# Engineering an antibody Fv against a PqqD family chaperone

The target was a PqqD family peptide modification chaperone from a Bacteroidales bacterium.

Target sequence: MSRNTEKINLLNVIPLHDDLVVSSVSVEGNIILSYPRFRNRWMQKYLTPKKKNFYFTVELEKYGTMIWQLIDGQHTVADIMEQMLIEFKDEPQIEDRVLKYIIQLHKDKFIKLYSSIK

Starting antibody Fv: VH: DVQLQQSGAELVRPGASVKLSCKASGYTFTDYIVHWVKQTPVHGLEWIGAIDPKNGKTAYSQKFKGKATKTADKSSSTAYMELRSLTSEDSAVYYCTIRNPSEPESRYWGQGTLVTVSS VL: DIVMTQSPKSMSMSVGERVTLSCKASENVQNLFSWYQQKPEQSPKLLIYGAKRRATGVPDRFTGSGSATDFTLTLSSVQAEDLADYYCGQQKGPQMTFGAGTKLELK

A model of the two together, with the target as the first chain:
Amino acid sequence: MSRNTEKINLLNVIPLHDDLVVSSVSVEGNIILSYPRFRNRWMQKYLTPKKKNFYFTVELEKYGTMIWQLIDGQHTVADIMEQMLIEFKDEPQIEDRVLKYIIQLHKDKFIKLYSSIK
Amino acid sequence: DVQLQQSGAELVRPGASVKLSCKASGYTFTDYIVHWVKQTPVHGLEWIGAIDPKNGKTAYSQKFKGKATKTADKSSSTAYMELRSLTSEDSAVYYCTIRNPSEPESRYWGQGTLVTVSS
Amino acid sequence: DIVMTQSPKSMSMSVGERVTLSCKASENVQNLFSWYQQKPEQSPKLLIYGAKRRATGVPDRFTGSGSATDFTLTLSSVQAEDLADYYCGQQKGPQMTFGAGTKLELK
């Protein structure tokens, strides 16, 4: 019940990529997210080793990759879910998996969420 | 310092094959995806394909499928690209260039290998 | 394939002038977009990645802007060492594509 209320509220938001996250693509076509060790620009510049890994990375699998690519500031979570259902209709629990992905992306500060007030 | 040392210039006859190398130093070879790029005055920069040395997975431009084959040797930190059935259209400078997501601005390029296909 | 269209093909400039180079993608590439500089007899060098992020060592007179399909590279005050060919490139998928380049020449 509390979870269902959160699901409905989330469906109406519009996700957008966080400005501090850099994306790239693997040879398989999967998105790789790179985010700075320090979110503060001064600390990132002066405290991160110059010749070592400046960024933490996460490679998204095919579901996360498609979700990430649909996050463009134009799609609501509901819009993303609809397209994921079309692409992966044979996959079990795809709706719940899409919501979990978006919640995790937001929790990890890879995305920002905006109201869908039109 | 990161360095990509490419093999020397090649002069080859039509129909032959050539194998180009790109030797890496100054970084962990398996952390970087190796890309190959062709440059000609007419077509500019054209992507050929990529290889992930960590797992051997590859991607190819549709134009270069069947023309190019990429491999990587972890023990020597060297990427290879073989071009087969050469024609004059294959005469170009070929670059290797690398990508590492944990160092997004680290996009080093080799010095290029000139391949000349003479008839 | 995603086509990258650069303009102009070339331009002649005096040192100190402001220059704006354009690159348009045939489809939305988000910010998976870069600018490169290539001087004669040299390999390409990364200037801008993520559409607007300067690579280490690139002077702050270089500014990248834009997103999605329309991108610009601005030089606020061209220096003699900036005379080169400039290429845009995208990598939205495993494939990279590049623009045809813009040649920046001294007037």

The site centered on target strands and loops spanning Asp19 to Ser34 and Asn53 to Thr57, with a helix around Gln69 alongside. Numbering is sequential along each chain, and antibody residues are marked heavy-chain or light-chain. All structures and effects described here came from a prediction model and may not reflect real binding. Each step modified the template, meaning the best design so far, and was compared with it.

## Step 1

Through heavy-chain Thr58Ser and Pro104Val and light-chain Leu32Asn the binder was modified, and its predicted affinity held steady. In CDR-H3, valine lay against target Val22 and Tyr55 as proline had, but the polar asparagine lost leucine's contact with target Ser23. The pose shifted, separating heavy-chain Pro101 from its partners, while a new salt bridge from light-chain Arg53 to target Asp19 perhaps compensated. The template was unchanged.

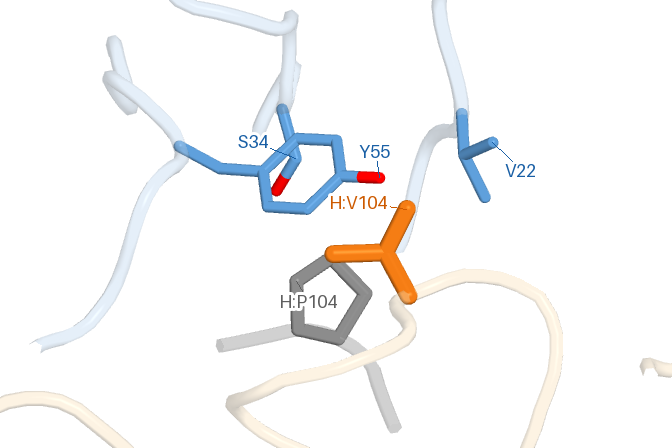
Heavy-chain Pro104Val, with the old side chain in gray, the new in orange, and target Val22, Ser34 and Tyr55 in blue. The close-ups each come from a single predicted structure, whose polar contacts are dashed; the discussion ignores those that don't recur across predictions.

## Step 2

With heavy-chain Arg99Val and light-chain Phe33Leu and Arg53His, binding was predicted to be comparable, and the template stayed. Only the last position had steady contacts. Its arginine reached target Val22 and the backbone of Asp19 and Leu20, whereas the shorter histidine merely grazed Asp19. A new backbone hydrogen bond from heavy-chain Pro101 to target Ser24 may have offset the loss.

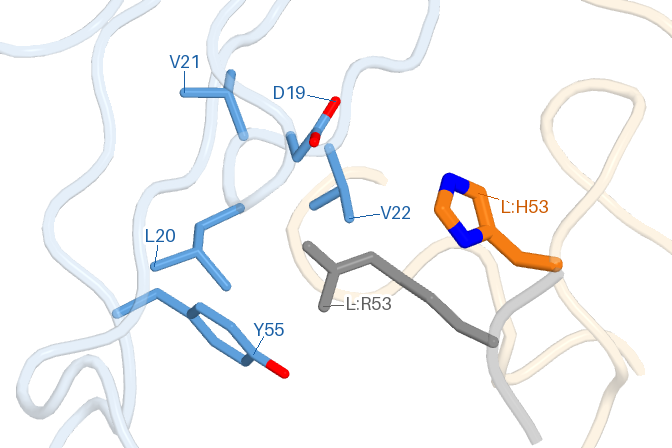
Light-chain Arg53His beside target Asp19, Leu20 and Val22.

## Step 3

Heavy-chain Ser102Phe rendered the modelled binder neither more nor less potent and was not kept. This CDR-H3 position traded a hydrogen bond to target Asn53 for aromatic packing on Phe54. As in step 1, the pose moved, gaining the salt bridge to target Asp19 but losing the contacts of heavy-chain Pro101 and light-chain Leu32.

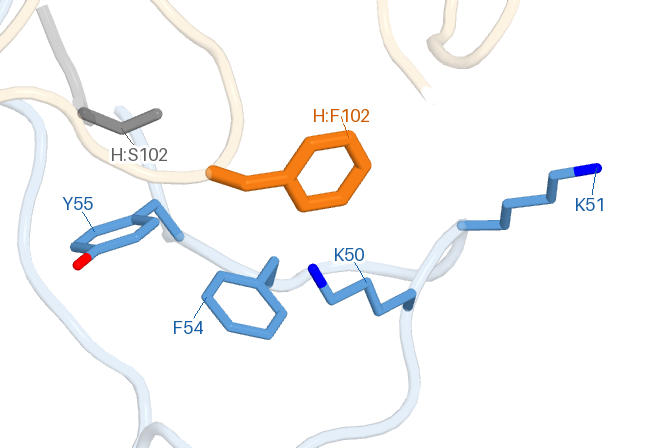
Heavy-chain Ser102Phe near target Phe54 and Tyr55, with the old binder superimposed on the new pose.

## Step 4

Heavy-chain Asp52Leu with light-chain Pro94Met was predicted to strongly disfavor complex formation, and both were discarded. The original residues had rested on target Val27, the proline also on Gly29. Bulkier side chains may have crowded this loop, but the variant gave no reliable pose to inspect.

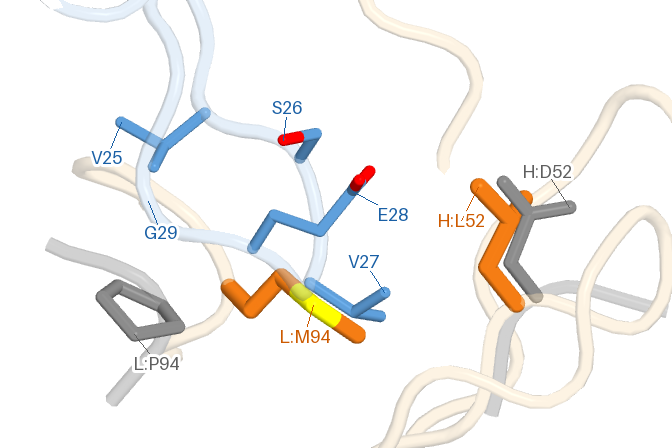
Light-chain Pro94Met and heavy-chain Asp52Leu, superimposed on the earlier pose, around target Val27 and Gly29.

## Step 5

Heavy-chain Ala59Leu and Pro101Trp and light-chain Tyr49Glu were introduced, and predicted affinity fell sharply. In the template, which was retained, the proline packed against target Ile32 and hydrogen-bonded through its backbone to Ser34, while the framework tyrosine covered target Val22. A large indole, or a charge beside valine, could have been disruptive, although the variant could not be placed with confidence.

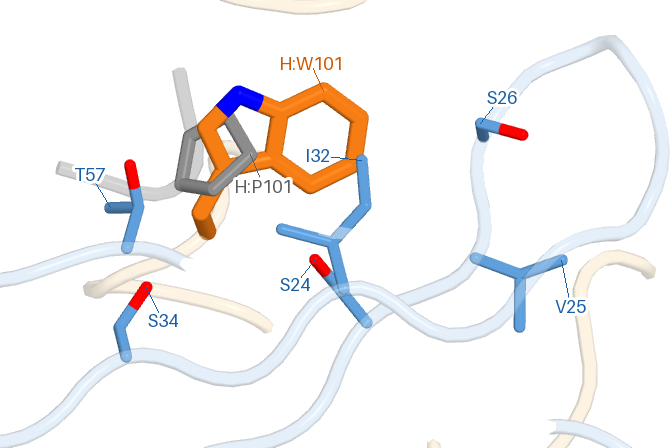
Heavy-chain Pro101Trp with target Ser24, Ile32 and Ser34.

## Step 6

With heavy-chain Thr58Val and Ser102Gly and light-chain Leu32Ile, binding was expected to be better. Glycine gave up serine's bond to target Asn53 and formed backbone-to-backbone hydrogen bonds with Phe54 and Tyr55, possibly helped by its flexibility. Isoleucine preserved the contact with target Ser23, and valine, like threonine, only brushed target Val27. No single replacement could be credited, and all three entered the template.

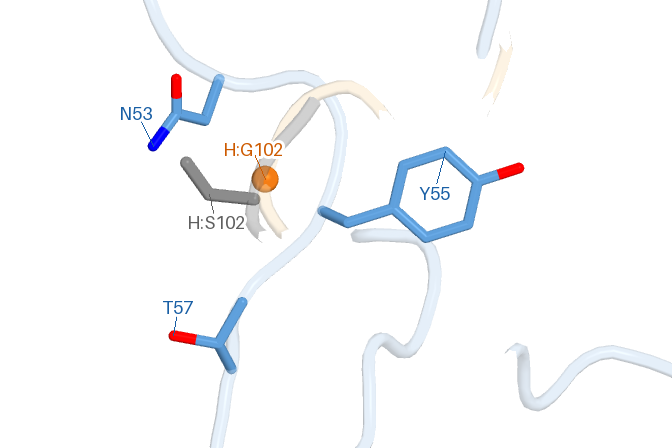
Heavy-chain Ser102Gly beside target Asn53, Tyr55 and Thr57.

## Step 7

Heavy-chain Ala50Gly and Pro101Ile with light-chain Ile32Leu rendered the modelled binder much less potent and were dropped. The new isoleucine met target Val22 and Ser24 instead of Ile32 and Ser34. Heavy-chain Pro104 also left target Tyr55, and light-chain Tyr49 left target Val22. The rigid ring of heavy-chain Pro101 may have organized CDR-H3, though its effect was not isolated.

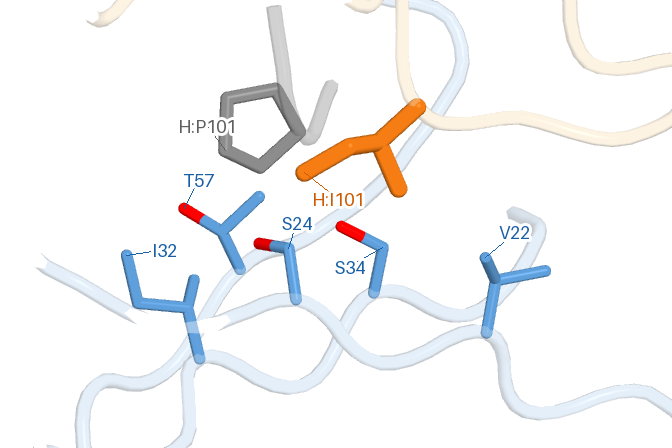
Heavy-chain Pro101Ile among target Val22, Ser24, Ile32 and Ser34.

## Step 8

Light-chain Gln30His left predicted complex formation essentially unaffected. In CDR-L1, glutamine had hydrogen-bonded to the backbone of target Gln69 and Ile71. Histidine kept the first bond and added packing against target His17 and Asp72, apparently an even exchange. The template kept glutamine.

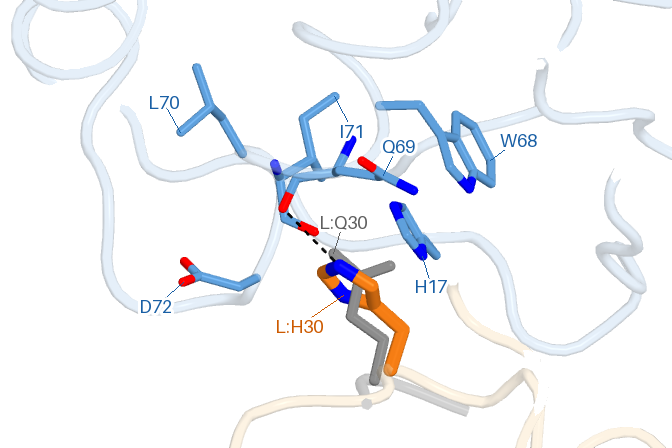
Light-chain Gln30His near target His17, Gln69, Ile71 and Asp72.

## Step 9

The binder was modified through light-chain Asn28Tyr, and its predicted affinity fell. Asparagine had scarcely reached target Asp72, whereas tyrosine packed against both Asp72 and His17. However, nearby light-chain Gln30 lost its packing and hydrogen bond with target Gln69, suggesting that the ring displaced more useful interactions than it supplied. It was not kept.

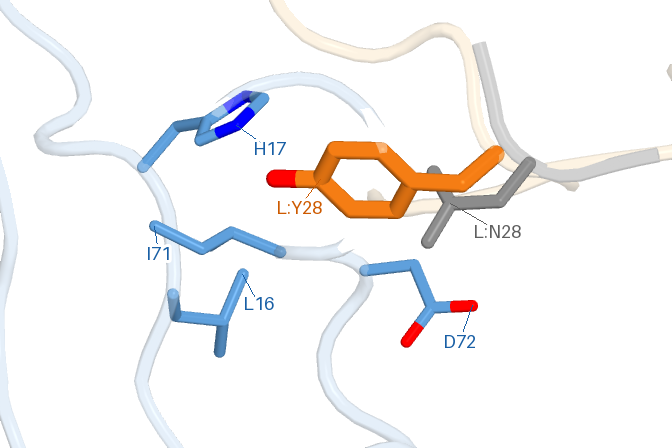
Light-chain Asn28Tyr near target His17 and Asp72, with the old binder superimposed on the new pose.

## Step 10

With heavy-chain Pro101Leu and Glu105Ala, binding was expected to be far poorer, so the template stood. Leucine reproduced neither proline's packing on target Ile32 nor its backbone bond to Ser34, and alanine lacked the carboxylate that had hydrogen-bonded to target Tyr55. Heavy-chain Pro104 and light-chain Ile32 lost packing too. Either replacement could have unsettled CDR-H3.

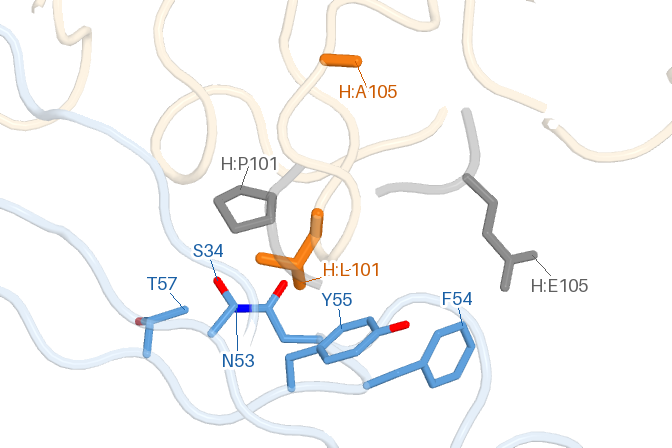
Heavy-chain Pro101Leu and Glu105Ala near target Ser34 and Tyr55, with the old binder superimposed on the new pose.

## Step 11

Heavy-chain Pro104Ile rendered the binder less potent in the prediction and was rejected. Isoleucine still lay against target Val22 and Tyr55, but light-chain Ile32 came away from target Ser23. The local contacts did not explain the decline; proline may have helped by restraining the loop.

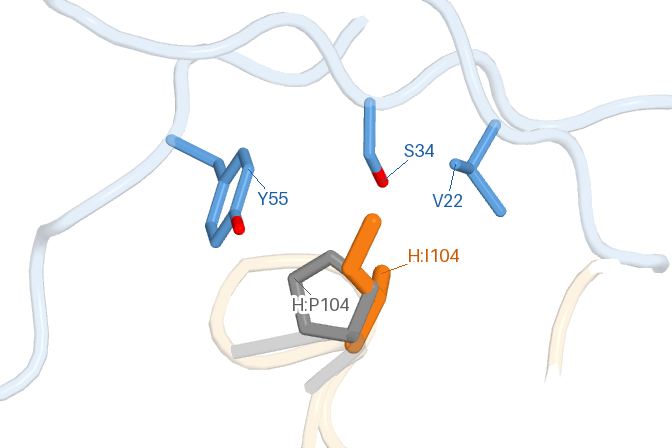
Heavy-chain Pro104Ile beside target Val22, Ser34 and Tyr55.

## Step 12

Light-chain Lys52Asn and Gln91Asn were predicted to favor complex formation, and both joined the template. The contacts offered no explanation. The first replacement removed a CDR-L2 salt bridge to target Asp19, the second left a marginal CDR-L3 contact with target Val25 as it was, and light-chain Pro94 lost its packing on target Gly29.

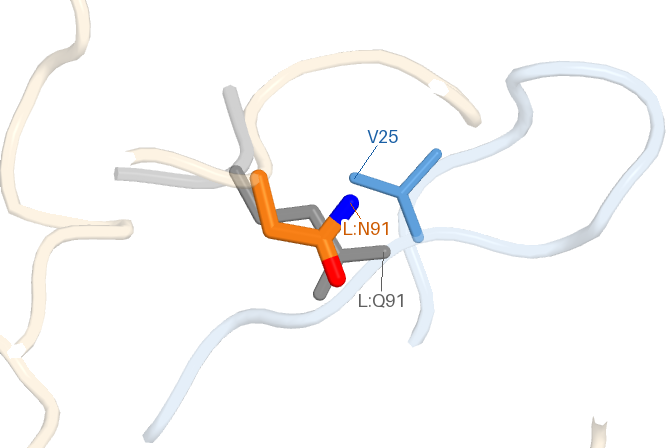
Light-chain Gln91Asn beside target Val25.

## Step 13

Through heavy-chain Gly102Ser the starting residue was restored, and predicted affinity rose, giving a new template. Serine now kept the backbone pairing with target Tyr55, though not Phe54, instead of returning to Asn53. Light-chain Lys92 gained packing on target Gln69, while heavy-chain Ile33 and Pro104 left target Ser26 and Val22, respectively. Glycine was therefore unnecessary for pairing with the target backbone, and serine's value seemed to depend on its surroundings.

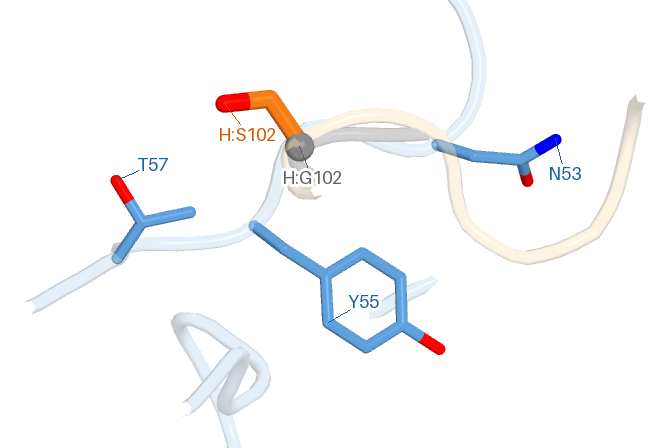
Heavy-chain Gly102Ser beside target Asn53, Tyr55 and Thr57.

## Step 14

With heavy-chain Ser102Thr and light-chain Asn28Glu and Tyr49Gly, predicted binding was far poorer, and none was kept. No dependable pose emerged, so the causes remained conjectural. Glycine removed the ring covering target Val22, glutamate may have been repelled by target Asp72, and branched threonine may have strained the pairing with target Tyr55.

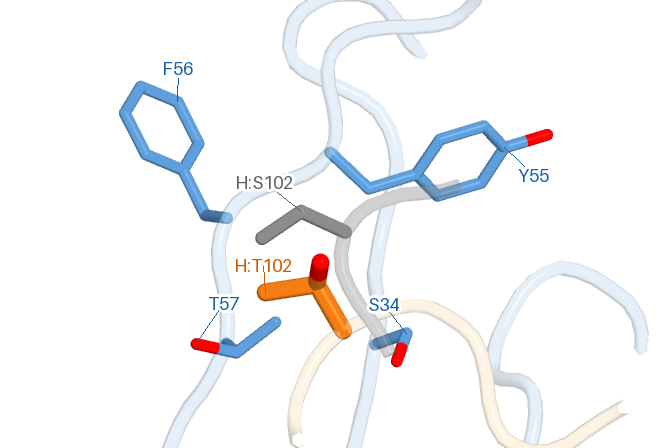
Heavy-chain Ser102Thr, superimposed on the earlier pose, near target Ser34, Tyr55 and Thr57.

## Step 15

Heavy-chain Asp52Ile with light-chain Thr56Glu rendered the modelled binder far less potent, leaving the template in place. The aspartate had only skimmed target Val27, the threonine had no stable contact, and the variant's pose was uncertain, so contacts explained little. Together with step 4, the result hinted that this CDR-H2 position tolerated hydrophobic side chains poorly.

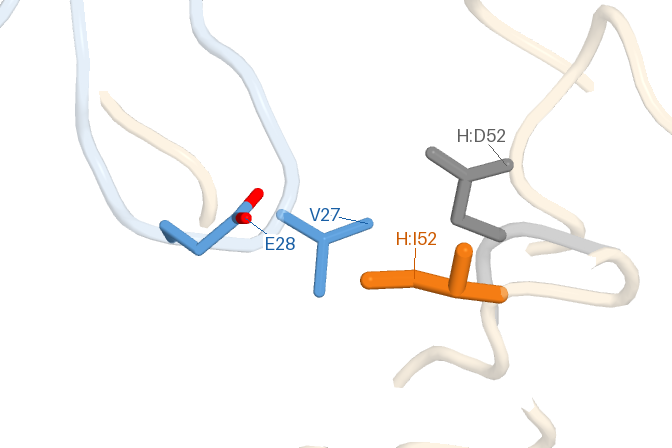
Heavy-chain Asp52Ile, superimposed on the earlier pose, near target Val27 and Glu28.

## Step 16

Heavy-chain Val58Thr and Ser102Lys with light-chain Arg53Tyr were predicted to disfavor complex formation and were set aside. Lysine kept the backbone pairing and added contacts with target Asn53, Phe54 and Thr57. Tyrosine retained arginine's contacts with target Asp19 and Val22 but exchanged Leu20 for Arg41. Losing a positive charge near target Asp19 may have mattered, as may either heavy-chain replacement.

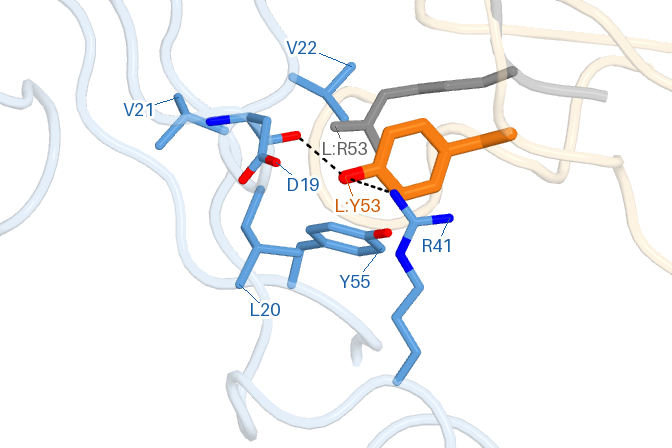
Light-chain Arg53Tyr among target Asp19, Leu20, Val22 and Arg41.

## The resulting design

The best design was the template from step 13, predicted to bind far better than the starting Fv and with a confidently modelled interface. It carried heavy-chain Thr58Val and light-chain Leu32Ile, Lys52Asn and Gln91Asn.

Final sequence: VH: DVQLQQSGAELVRPGASVKLSCKASGYTFTDYIVHWVKQTPVHGLEWIGAIDPKNGKVAYSQKFKGKATKTADKSSSTAYMELRSLTSEDSAVYYCTIRNPSEPESRYWGQGTLVTVSS VL: DIVMTQSPKSMSMSVGERVTLSCKASENVQNIFSWYQQKPEQSPKLLIYGANRRATGVPDRFTGSGSATDFTLTLSSVQAEDLADYYCGQNKGPQMTFGAGTKLELK

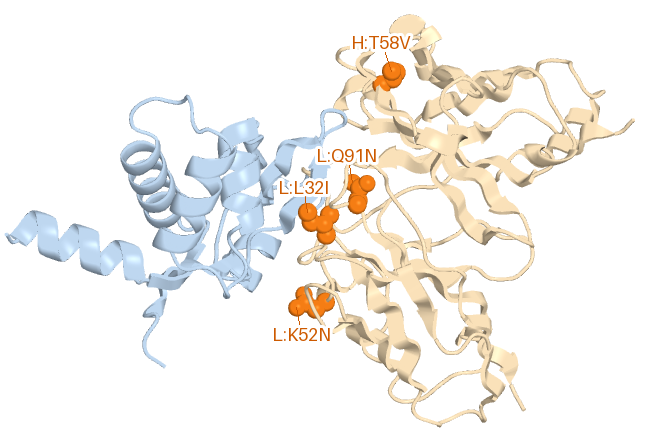
The final complex, with the target in pale blue, the binder in pale orange and side chains that differ from the start as orange spheres.

## What this target wants from a binder

The predictions favored a CDR-H3 shaped to fit the target's strands: heavy-chain Pro101 against target Ile32 and Ser34, and heavy-chain Ser102, Pro104 and Glu105 meeting target Tyr55 through backbone pairing, ring packing and a hydrogen bond. At the neighboring loop, hydrophobic heavy-chain Ile33 covered target Val27, and positively charged heavy-chain Lys57 paired with target Glu28.

The favored light chain placed aromatic Tyr49 on target Val22, aliphatic Ile32 on target Ser23 and Lys92 on target Gln69. Its long hydrogen-bond donors, Arg53 and Gln30, reached the target backbone at Asp19 and at Trp68 and Gln69, respectively.

The predictions argued directly against heavy-chain Pro104Ile and light-chain Asn28Tyr. Replacing heavy-chain Asp52, heavy-chain Pro101 or light-chain Tyr49 accompanied the largest predicted losses, though always alongside other replacements. Added bulk and extra contacts were no guarantee of improvement, and the modelled gains came from modest replacements that left the central contacts largely intact.